Recognition of an acidic helical surface on a CarD-like protein by an antibody Fv

An exposed helix rich in carboxylates is an awkward surface to recognize. Its charged groups are well solvated, and a partner that covers them must make up for the water it displaces. The site considered here, on a CarD-like/TRCF domain protein from Actinomycetes, centers on such a helix and the short polar loop that leads into it.

Target sequence: MAQGDLTVRVPAENAEYVGVRDVVGQEGLDKVFQVLRAPHTEEPTNWSRRYKANLEKLASGDVNKVAEVVRDLWRRDQERGLSAGEKRMLAKARQILVGELALAESTDDAKAETILDEVLAAAS

Starting Fv: VH: QVQLVQSGAEVKKPGASVKVSCKAFGYTFTHSPIHWVRQAPGQGLEWVGWISPYSGYTRYAQKFQGRVTMTRDTSISTAYMELSRLRSDDTAVYYCARMTYLIELRSSSWGQGTMVTVSS VL: DIQMTQSPSSVSASVGDRVTIACQASQYINNHLNWYQQRPGKAPQLLIYAANKLKSGVPSRFSGSGSGTDFTLTINSLQPEDFATYYCQQDKTSVETFGGGTKLEIK

Modelled complex:
């Protein structure tokens, strides 16, 4: 996971985690939410190029790129719906992002998914 | 501004089922989970479960697994809780509540409650 | 499910007193602890979230503290309108739980 402006802190109450995940997750979490909230983004109009671009983002190992895929597909689904392939891609991208959010929030996947949905909905 | 309006009181016999409705006003129904919380007369609050109106996904307290079903109809902004195989200790006021989790949106709005009486 | 234990179950106090209410979680919940107030005949209302953050509109005489498993609600300079039952509630996990409640009676 690549972060451009990470700040590392060690929370006193979570000594066994050495704070790296929570603190890095905290800074990275703010960036992820900024990506999810970002206003309208330009996408390739061609379905095949759009799909390939999203696959490359998911393969990148960059949680911010995964957030872009989730944001863009979620918004498209709200406006016009998704193809079967895009629905599967959104489901996988959400699973990845939810896993990262659950770790950063020290919670389970179901709670993290609720938070993700609140962020996406507030931006729309 | 946010308002949750619940269905009226119910009287049921043991073994029956009850379905309580909760209609949402003043916000986009699909944007927040709906929780169900009950309170037996003179007793404390007991969390029953929640439903995401967006996905329909649910979570229930272990005590209610197998007896409670939460659903929603997004076309009329309404959540439902159905409790089956009722017994006398299910007598309680059942509340629906909208709870948000993001700090900038943190809020809690509750319905007026629905009294469910289970008499033998 | 995470168990939430409140103490005391009830307390009597006078206007102007300082009251503390304790809440203990059966497992680590970091700061995912909320406090609710319920006046007789009314639905609960959120007072404090994230252990120590006051909800907008809540008087500053209310404060929350703690993290991990042990939490406290404090009411400074108790007022007549504070007669109510107080509940802690954890929301760290998707299965949430309330404490048993503390009834505050004003003499």
């Amino acid at each position: 996971m690549a972060q451009g402006d990470l700040t590392v802190r060690v929370p006193a109450e979570n000594a066994e985690y050495v704070g790296v995940r929570d603190v890095v997750g905290q800074e990275g979490l703010d960036k992820v939410f900024q990506v999810l909230r970002a206003p309208h983004t330009e996408e390739p109009t061609n379905w095949s190029r759009r799909y390939k671009a999203n696959l490359e983002k998911l393969a990148s190992g960059d949680v911010n790129k995964v957030a872009e895929v989730v944001r863009d597909l979620w918004r498209r689904d709200q406006e016009r719906g998704l193809s079967a392939g895009e629905k599967r891609m959104l489901a996988k991208a959400r699973q990845i992002l939810v896993g990262e959010l659950a770790l950063a929030e020290s919670t389970d996947d179901a709670k993290a998914e609720t938070i993700l949905d609140e962020v996406l909905a507030a931006a729309s | 501004q946010v308002q949750l309006v619940q269905s009226g009181a119910e009287v049921k016999k043991p073994g029956a089922s009850v379905k309580v409705s909760c209609k949402a006003f003043g916000y986009t129904f699909t944007h927040s989970p709906i929780h169900w919380v009950r309170q037996a007369p003179g007793q404390g609050l007991e969390w029953v479960g929640w439903i995401s109106p967006y996905s329909g996904y649910t979570r229930y307290a272990q005590k209610f697994q197998g007896r409670v079903t939460m659903t929603r109809d997004t076309s009329i902004s309404t959540a439902y809780m159905e409790l089956s195989r009722l017994r006398s200790d299910d007598t309680a006021v059942y509340y629906c509540a909208r709870m948000t989790y993001l700090i900038e949106l943190r809020s809690s709005s509750w319905g007026q409650g629905t009294m469910v009486t289970v008499s033998s | 499910d995470i168990q939430m234990t409140q103490s005391p179950s009830s307390v009597s106090a006078s206007v102007g007193d300082r009251v503390t209410i304790a809440c203990q979680a059966s497992q680590y919940i970091n700061n995912h602890l909320n406090w609710y107030q319920q006046r007789p005949g009314k639905a609960p209302q959120l007072l404090i979230y994230a252990a120590n953050k006051l909800k907008s509109g809540v008087p500053s005489r209310f404060s929350g503290s703690g993290s991990g498993t042990d939490f406290t609600l404090t009411i400074n300079s108790l007022q007549p309108e504070d007669f109510a039952t107080y509940y802690c509630q954890q929301d760290k996990t998707s299965v949430e739980t309330f404490g048993g409640g503390t009834k505050l009676e004003i003499k």

All structures and binding effects described here are computed predictions, and none is an experimental result. Antibody residues are marked HC or LC for the heavy or light chain, and unmarked residues belong to the target. Numbering is sequential along each chain and follows no antibody scheme.

In the starting model, CDR-H3 lies against the helix, where the backbones of HC Tyr101 and HC Leu102 hydrogen-bond to Glu118, while HC Glu104 pairs with Arg37. CDR-L3 follows the loop from Ser106 to Asp108 and also meets Lys111. Each mutant is built on and compared with the reference, meaning the best design so far, which is initially the starting Fv.

HC Y54S/T100Y combined with LC N30Q/S94T is expected to hurt binding severely. In the reference, LC Ser94 hydrogen-bonds to Asp108 and rests against Ala110 and Lys111, whereas the other mutated residues make slight contact or none. The mutant cannot be placed reliably on the target. A branched threonine may crowd the serine's site, but any of the four mutations could contribute.

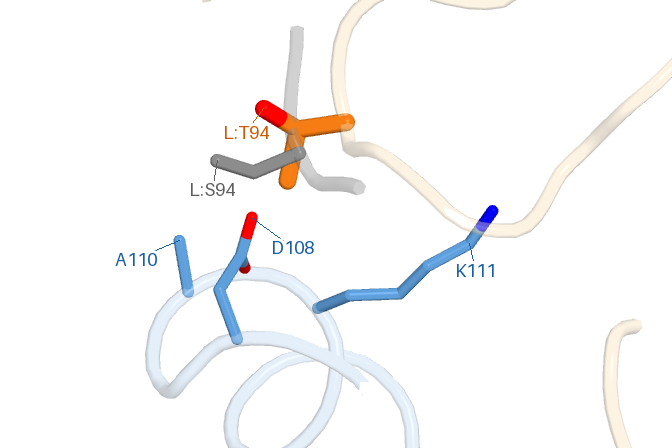
LC S94T beside Asp108, Ala110 and Lys111, with the old side chain in gray, the new one in orange and target residues in blue. The close-ups each come from a single predicted structure, whose polar contacts are dashed; the text counts only contacts that most of the models share.

HC Y101N is expected to make little difference, and the reference stays. The tyrosine hydrogen-bonds to Lys111 and lies across Lys111, Thr114 and Glu118. Asparagine covers less surface, but it keeps the bond to Lys111 and the backbone bond to Glu118, and adds a hydrogen bond to Thr114. The aromatic ring appears dispensable, perhaps because new contacts offset its loss.

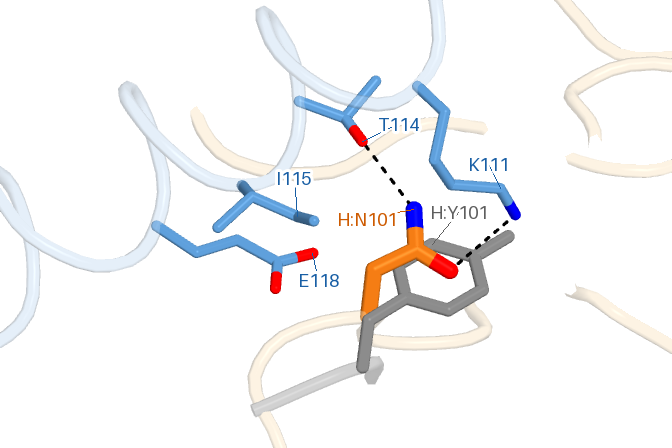
HC Y101N with Lys111, Thr114, Ile115 and Glu118.

The pair HC S52R/T100I is expected to help, and this mutant becomes the reference. HC Ser52 has no lasting contact with the target, whereas arginine reaches the helix, forms a salt bridge with Glu113 and hydrogen-bonds to Thr114 and the backbone of Ala110. A long cation with several donors is a natural match for this cluster of oxygens. HC Ile100 also packs against Glu118, which threonine only grazes, so the gain cannot be assigned to either mutation alone.

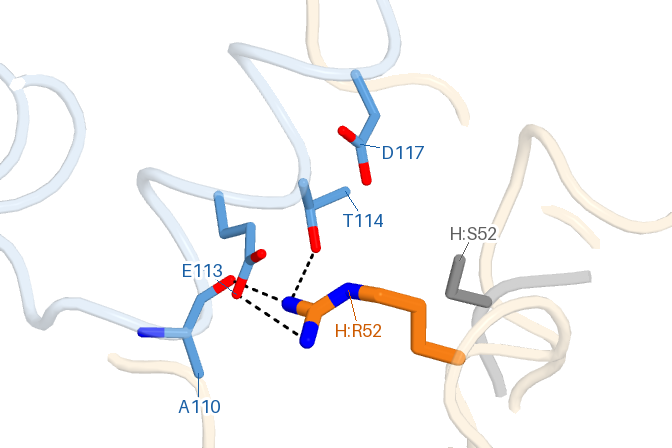
HC S52R with Ala110, Glu113, Thr114 and Asp117.

Making HC R52V/Y54N/M99K together with LC H32R is expected to hurt. HC Val52 merely brushes Thr114 and loses the arginine's polar network. HC Asn54 makes no stable contact, and HC Lys99, like the methionine before it, hardly reaches Glu118. LC Arg32 adds a salt bridge with Glu105, which apparently does not repay the losses.

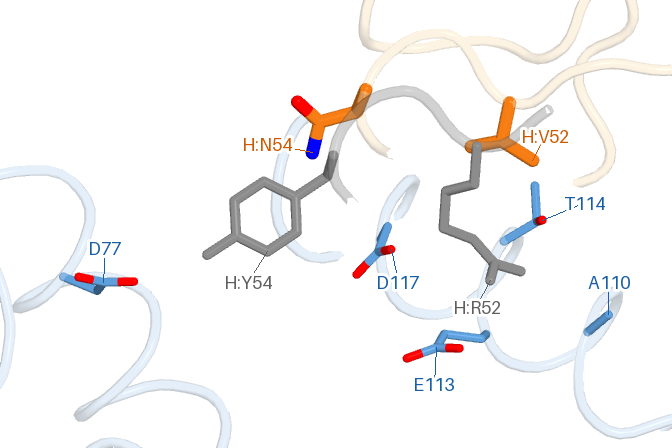
HC R52V/Y54N with Asp77, Ala110, Glu113, Thr114 and Asp117.

HC R52N/I100V is also expected to hurt. HC Asn52 finds a hydrogen bond to Asp117 but gives up the links to Ala110, Glu113 and Thr114. HC Val100, one carbon smaller than isoleucine, nearly loses touch with Glu118. Both replacements plausibly lack reach, and the asparagine also lacks the charge.

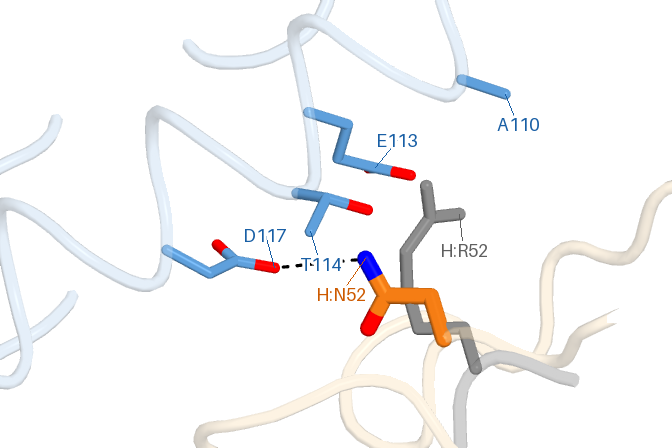
HC R52N with Ala110, Glu113, Thr114 and Asp117.

On its own, HC I100Y is expected to hurt. Tyrosine still packs against Glu118 and even hydrogen-bonds to its backbone, but HC Arg52 loses its bond to Thr114. The larger ring may shift the way the heavy chain sits on the helix, so that a local gain carries a cost elsewhere.

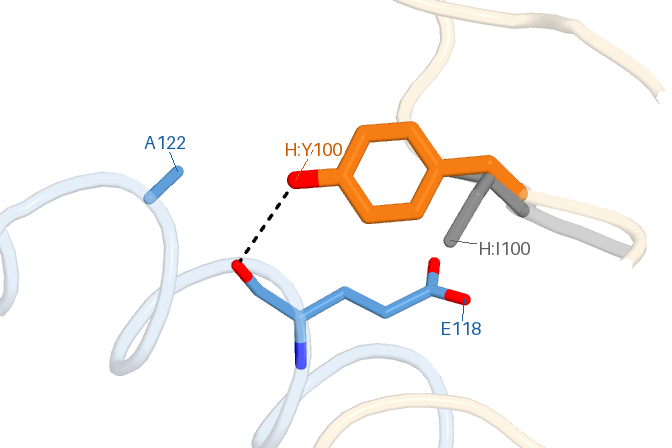
HC I100Y with Glu118 and Ala122.

The combination of HC I100N/Y101I and LC D91E/K92S is expected to hurt. LC Glu91 gains a salt bridge with Lys111, and LC Ser92 preserves the backbone bond to Thr107. However, HC Asn100 scarcely meets Glu118, and HC Ile101 trades the tyrosine's side-chain contacts for packing against Ile115. HC Arg52 also loses its hydrogen bonds to Ala110 and Thr114 and comes near the like-charged Arg94. The cost seems to be spread over the heavy-chain contacts.

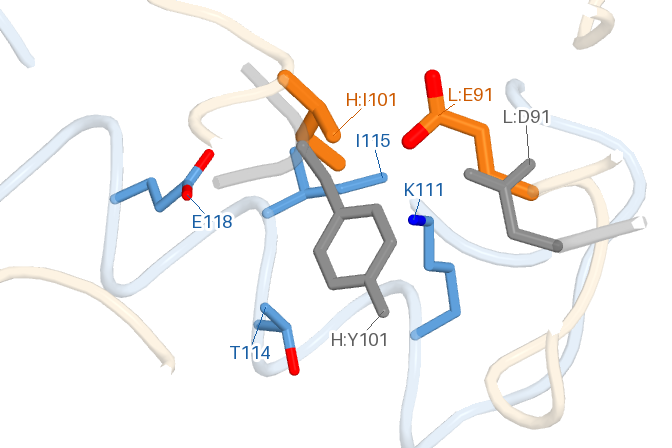
HC Y101I and LC D91E with Lys111, Thr114, Ile115 and Glu118.

The single mutation LC S94D is expected to hurt. The backbone bond to Asp108 survives, but the hydroxyl that also bonded to that residue gives way to a carboxylate, placing negative charges side by side. Repulsion is a likely cause, and the disturbance seems to spread, since LC Asp91 loses its backbone bond to Lys111 and HC Arg52 its bond to Ala110.

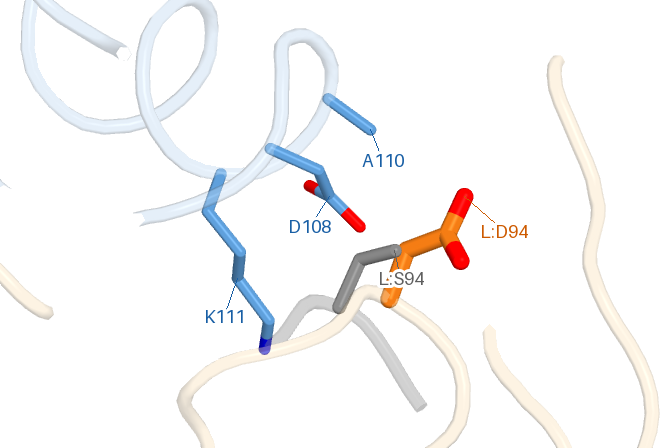
LC S94D with Asp108, Ala110 and Lys111.

Together, HC H31L/Y57I/Y101Q/L105V are expected to hurt a great deal. In the reference, HC His31 rests against Trp74 and Ala121 and HC Tyr101 lies along the helix, while HC Tyr57 and HC Leu105 are marginal. No dependable model of the mutant complex emerges, so the contacts cannot show which change matters most.

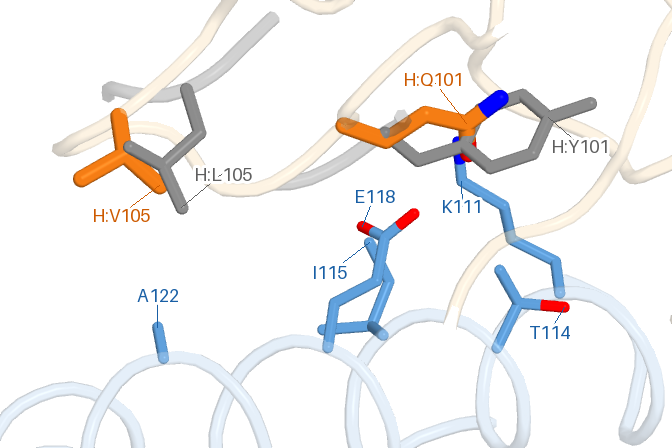
HC Y101Q/L105V with Lys111, Thr114, Ile115, Glu118 and Ala122.

HC H31Y/I100V is expected to hurt. HC Tyr31 keeps the histidine's contact with Ala121 but loses Trp74, and HC Val100 again falls short of packing against Glu118. Looser packing at either place could account for the result.

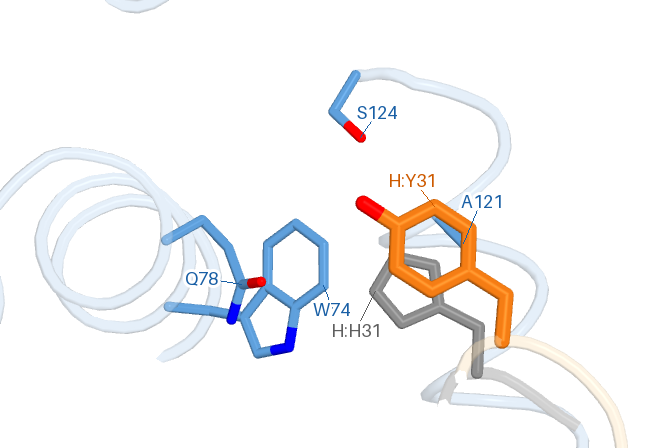
HC H31Y with Trp74, Gln78, Ala121 and Ser124.

Enlarging an aromatic ring with HC Y101W is expected to hurt. Tryptophan lies against Lys111, Thr114 and Ile115 and retains the backbone bond to Glu118, but it loses the tyrosine's hydrogen bond to Lys111 and its packing against Glu118. Given that asparagine is tolerated here in the starting Fv, this position does not seem to reward bulk.

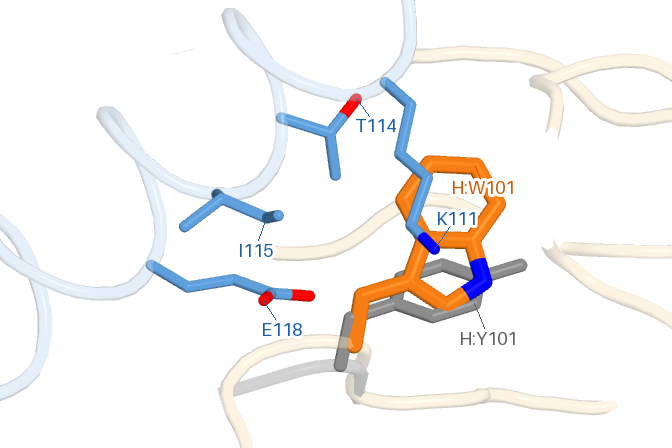
HC Y101W with Lys111, Thr114, Ile115 and Glu118.

Pairing HC R52K with LC S94L is expected to hurt badly. The mutant has no trustworthy binding geometry, so any explanation rests on the old contacts. Lysine keeps the charge of HC Arg52 but may be unable to span Ala110, Glu113 and Thr114 as a guanidinium does. Leucine adds bulk and removes the hydroxyl that LC Ser94 offers to Asp108. The two effects cannot be separated.

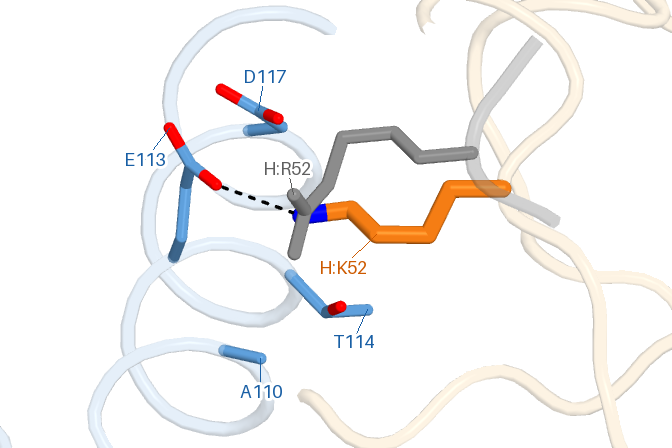
HC R52K with Ala110, Glu113, Thr114 and Asp117.

HC R52Y/E104Y is likewise expected to hurt severely. The mutations remove the charged partners of Glu113 and Arg37, and the model no longer settles on a convincing complex. Neutral rings are probably poor substitutes in these salt bridges, although the share due to each is unknown.

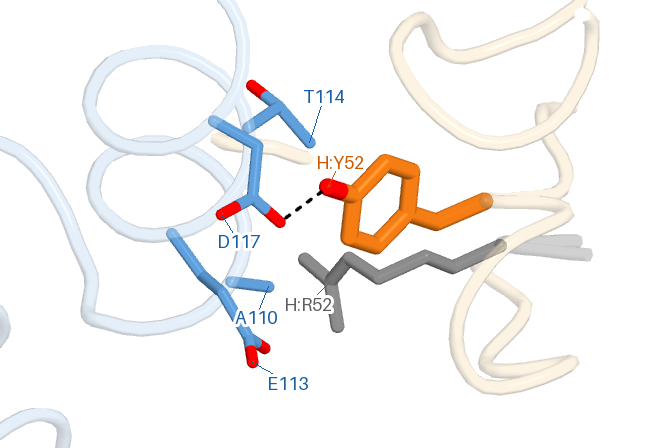
HC R52Y with Ala110, Glu113, Thr114 and Asp117.

LC T93Y is expected to help, and it joins HC S52R/T100I in the reference. The threonine only skims Thr107, Asp108 and Lys111, whereas tyrosine packs against Thr107. HC Tyr101 also gains contact with Ile115, and LC Ser94 with Lys111, which suggests a closer fit of both CDR3 loops.

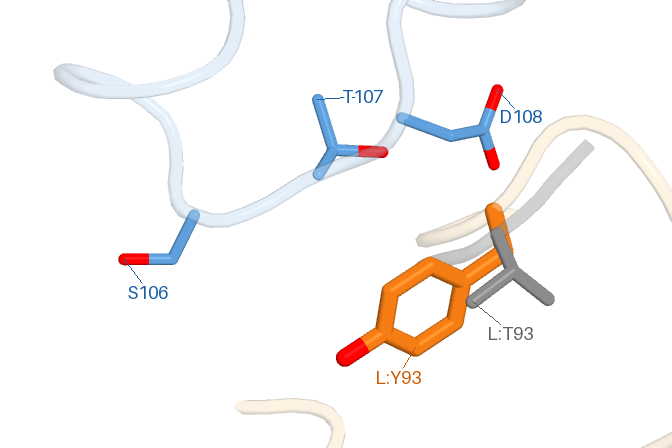
LC T93Y with Ser106, Thr107 and Asp108.

The set HC Y57V/Y101M with LC Y93T/E96L is expected to help, and it is carried forward whole, including the return to LC Thr93. HC Met101 keeps the packing against Thr114 and the backbone bond to Glu118 while shedding the ring's other contacts. HC Val57 loses only a glancing touch on Ala110, and LC Thr93 now lies against Asp108. LC Leu96 gives up a salt bridge with Lys111, which gains a hydrogen bond to LC His32. The contacts do not readily explain the improvement. One possibility is that the old ion pair did not repay the cost of desolvating its glutamate, but none of these mutations is tested alone on this reference.

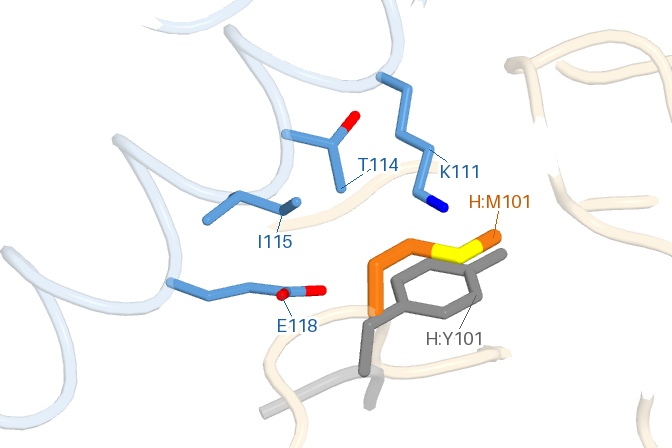
HC Y101M with Lys111, Thr114, Ile115 and Glu118.

Introducing HC Y54R/L102V with LC D91S/T93V is expected to hurt greatly. In the reference, HC Leu102 covers Glu118 and Val119, the backbone of LC Asp91 bonds to Lys111, LC Thr93 meets Asp108, and HC Tyr54 grazes Asp77. The mutant's placement is too uncertain to interpret. A shorter, branched HC Val102 might disturb the hold on Glu118, but it is only one of four candidates.

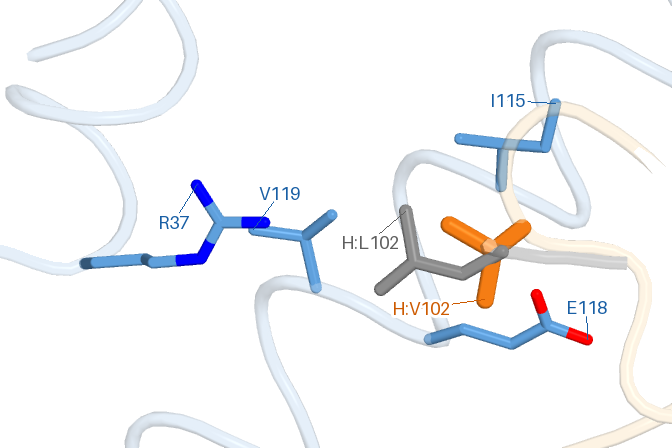
HC L102V, laid onto the reference pose, with Arg37, Ile115, Glu118 and Val119.

By itself, LC S94H is expected to hurt severely. Serine bonds to Asp108 through both backbone and side chain while fitting against Ala110 and Lys111, and with histidine no reliable complex is predicted. The site probably has room only for a small, unbranched donor. That reading also fits the loss with aspartate and the larger losses in the multiple mutants that put threonine or leucine here.

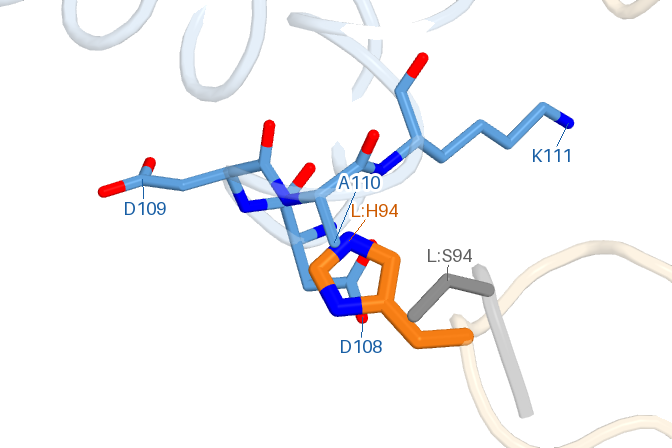
LC S94H, laid onto the reference pose, with Asp108, Asp109, Ala110 and Lys111.

The best design of the series carries HC S52R/Y57V/T100I/Y101M and LC E96L. Its interface is modelled with confidence, and it is predicted to be a far better binder than the starting Fv.

Its sequence is: VH: QVQLVQSGAEVKKPGASVKVSCKAFGYTFTHSPIHWVRQAPGQGLEWVGWIRPYSGVTRYAQKFQGRVTMTRDTSISTAYMELSRLRSDDTAVYYCARMIMLIELRSSSWGQGTMVTVSS VL: DIQMTQSPSSVSASVGDRVTIACQASQYINNHLNWYQQRPGKAPQLLIYAANKLKSGVPSRFSGSGSGTDFTLTINSLQPEDFATYYCQQDKTSVLTFGGGTKLEIK

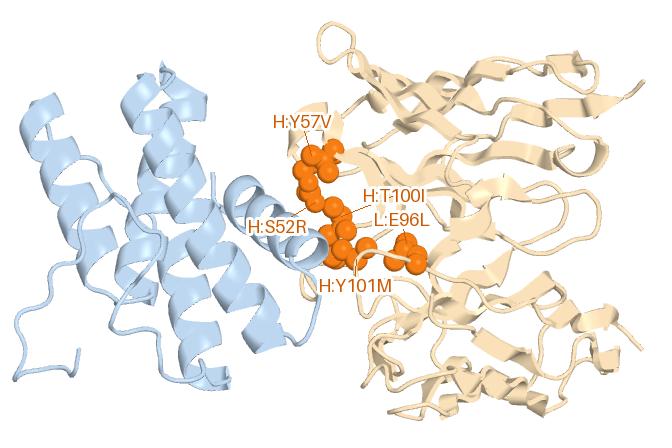
The whole final complex, with the target in pale blue, the Fv in pale orange and the side chains that differ from the start as orange spheres.

On the helix, the predictions favor HC Arg52, which in the final model forms salt bridges with Glu113 and Asp117 and hydrogen-bonds to Ala110 and Thr114. Every mutant that replaces it fares worse, though always with other mutations present. They also favor a medium-sized aliphatic residue, HC Ile100, against Glu118, which is further held by the backbones of HC Met101 and HC Leu102. The side chain at HC position 101 has some freedom, with tyrosine, asparagine and methionine each accommodated in at least one background. Around this core, the best design retains HC His31 against Trp74, Gln78 and Ala121, HC Pro33 and HC Trp50 against the helix, and the acidic HC Glu104 opposite Arg37.

At the target's loop, the predictions favor the small hydroxyl side chain of LC Ser94 beside Asp108, supported by CDR-L3 backbone bonds to Thr107 and Lys111. LC position 93 accepts tyrosine or threonine, and a salt bridge to Lys111 appears optional. They disfavor bulk or negative charge at LC position 94, tyrosine at HC position 100 and tryptophan at HC position 101. An added hydrogen bond or ion pair is unlikely to help predicted binding if it comes at the expense of the HC Arg52 network.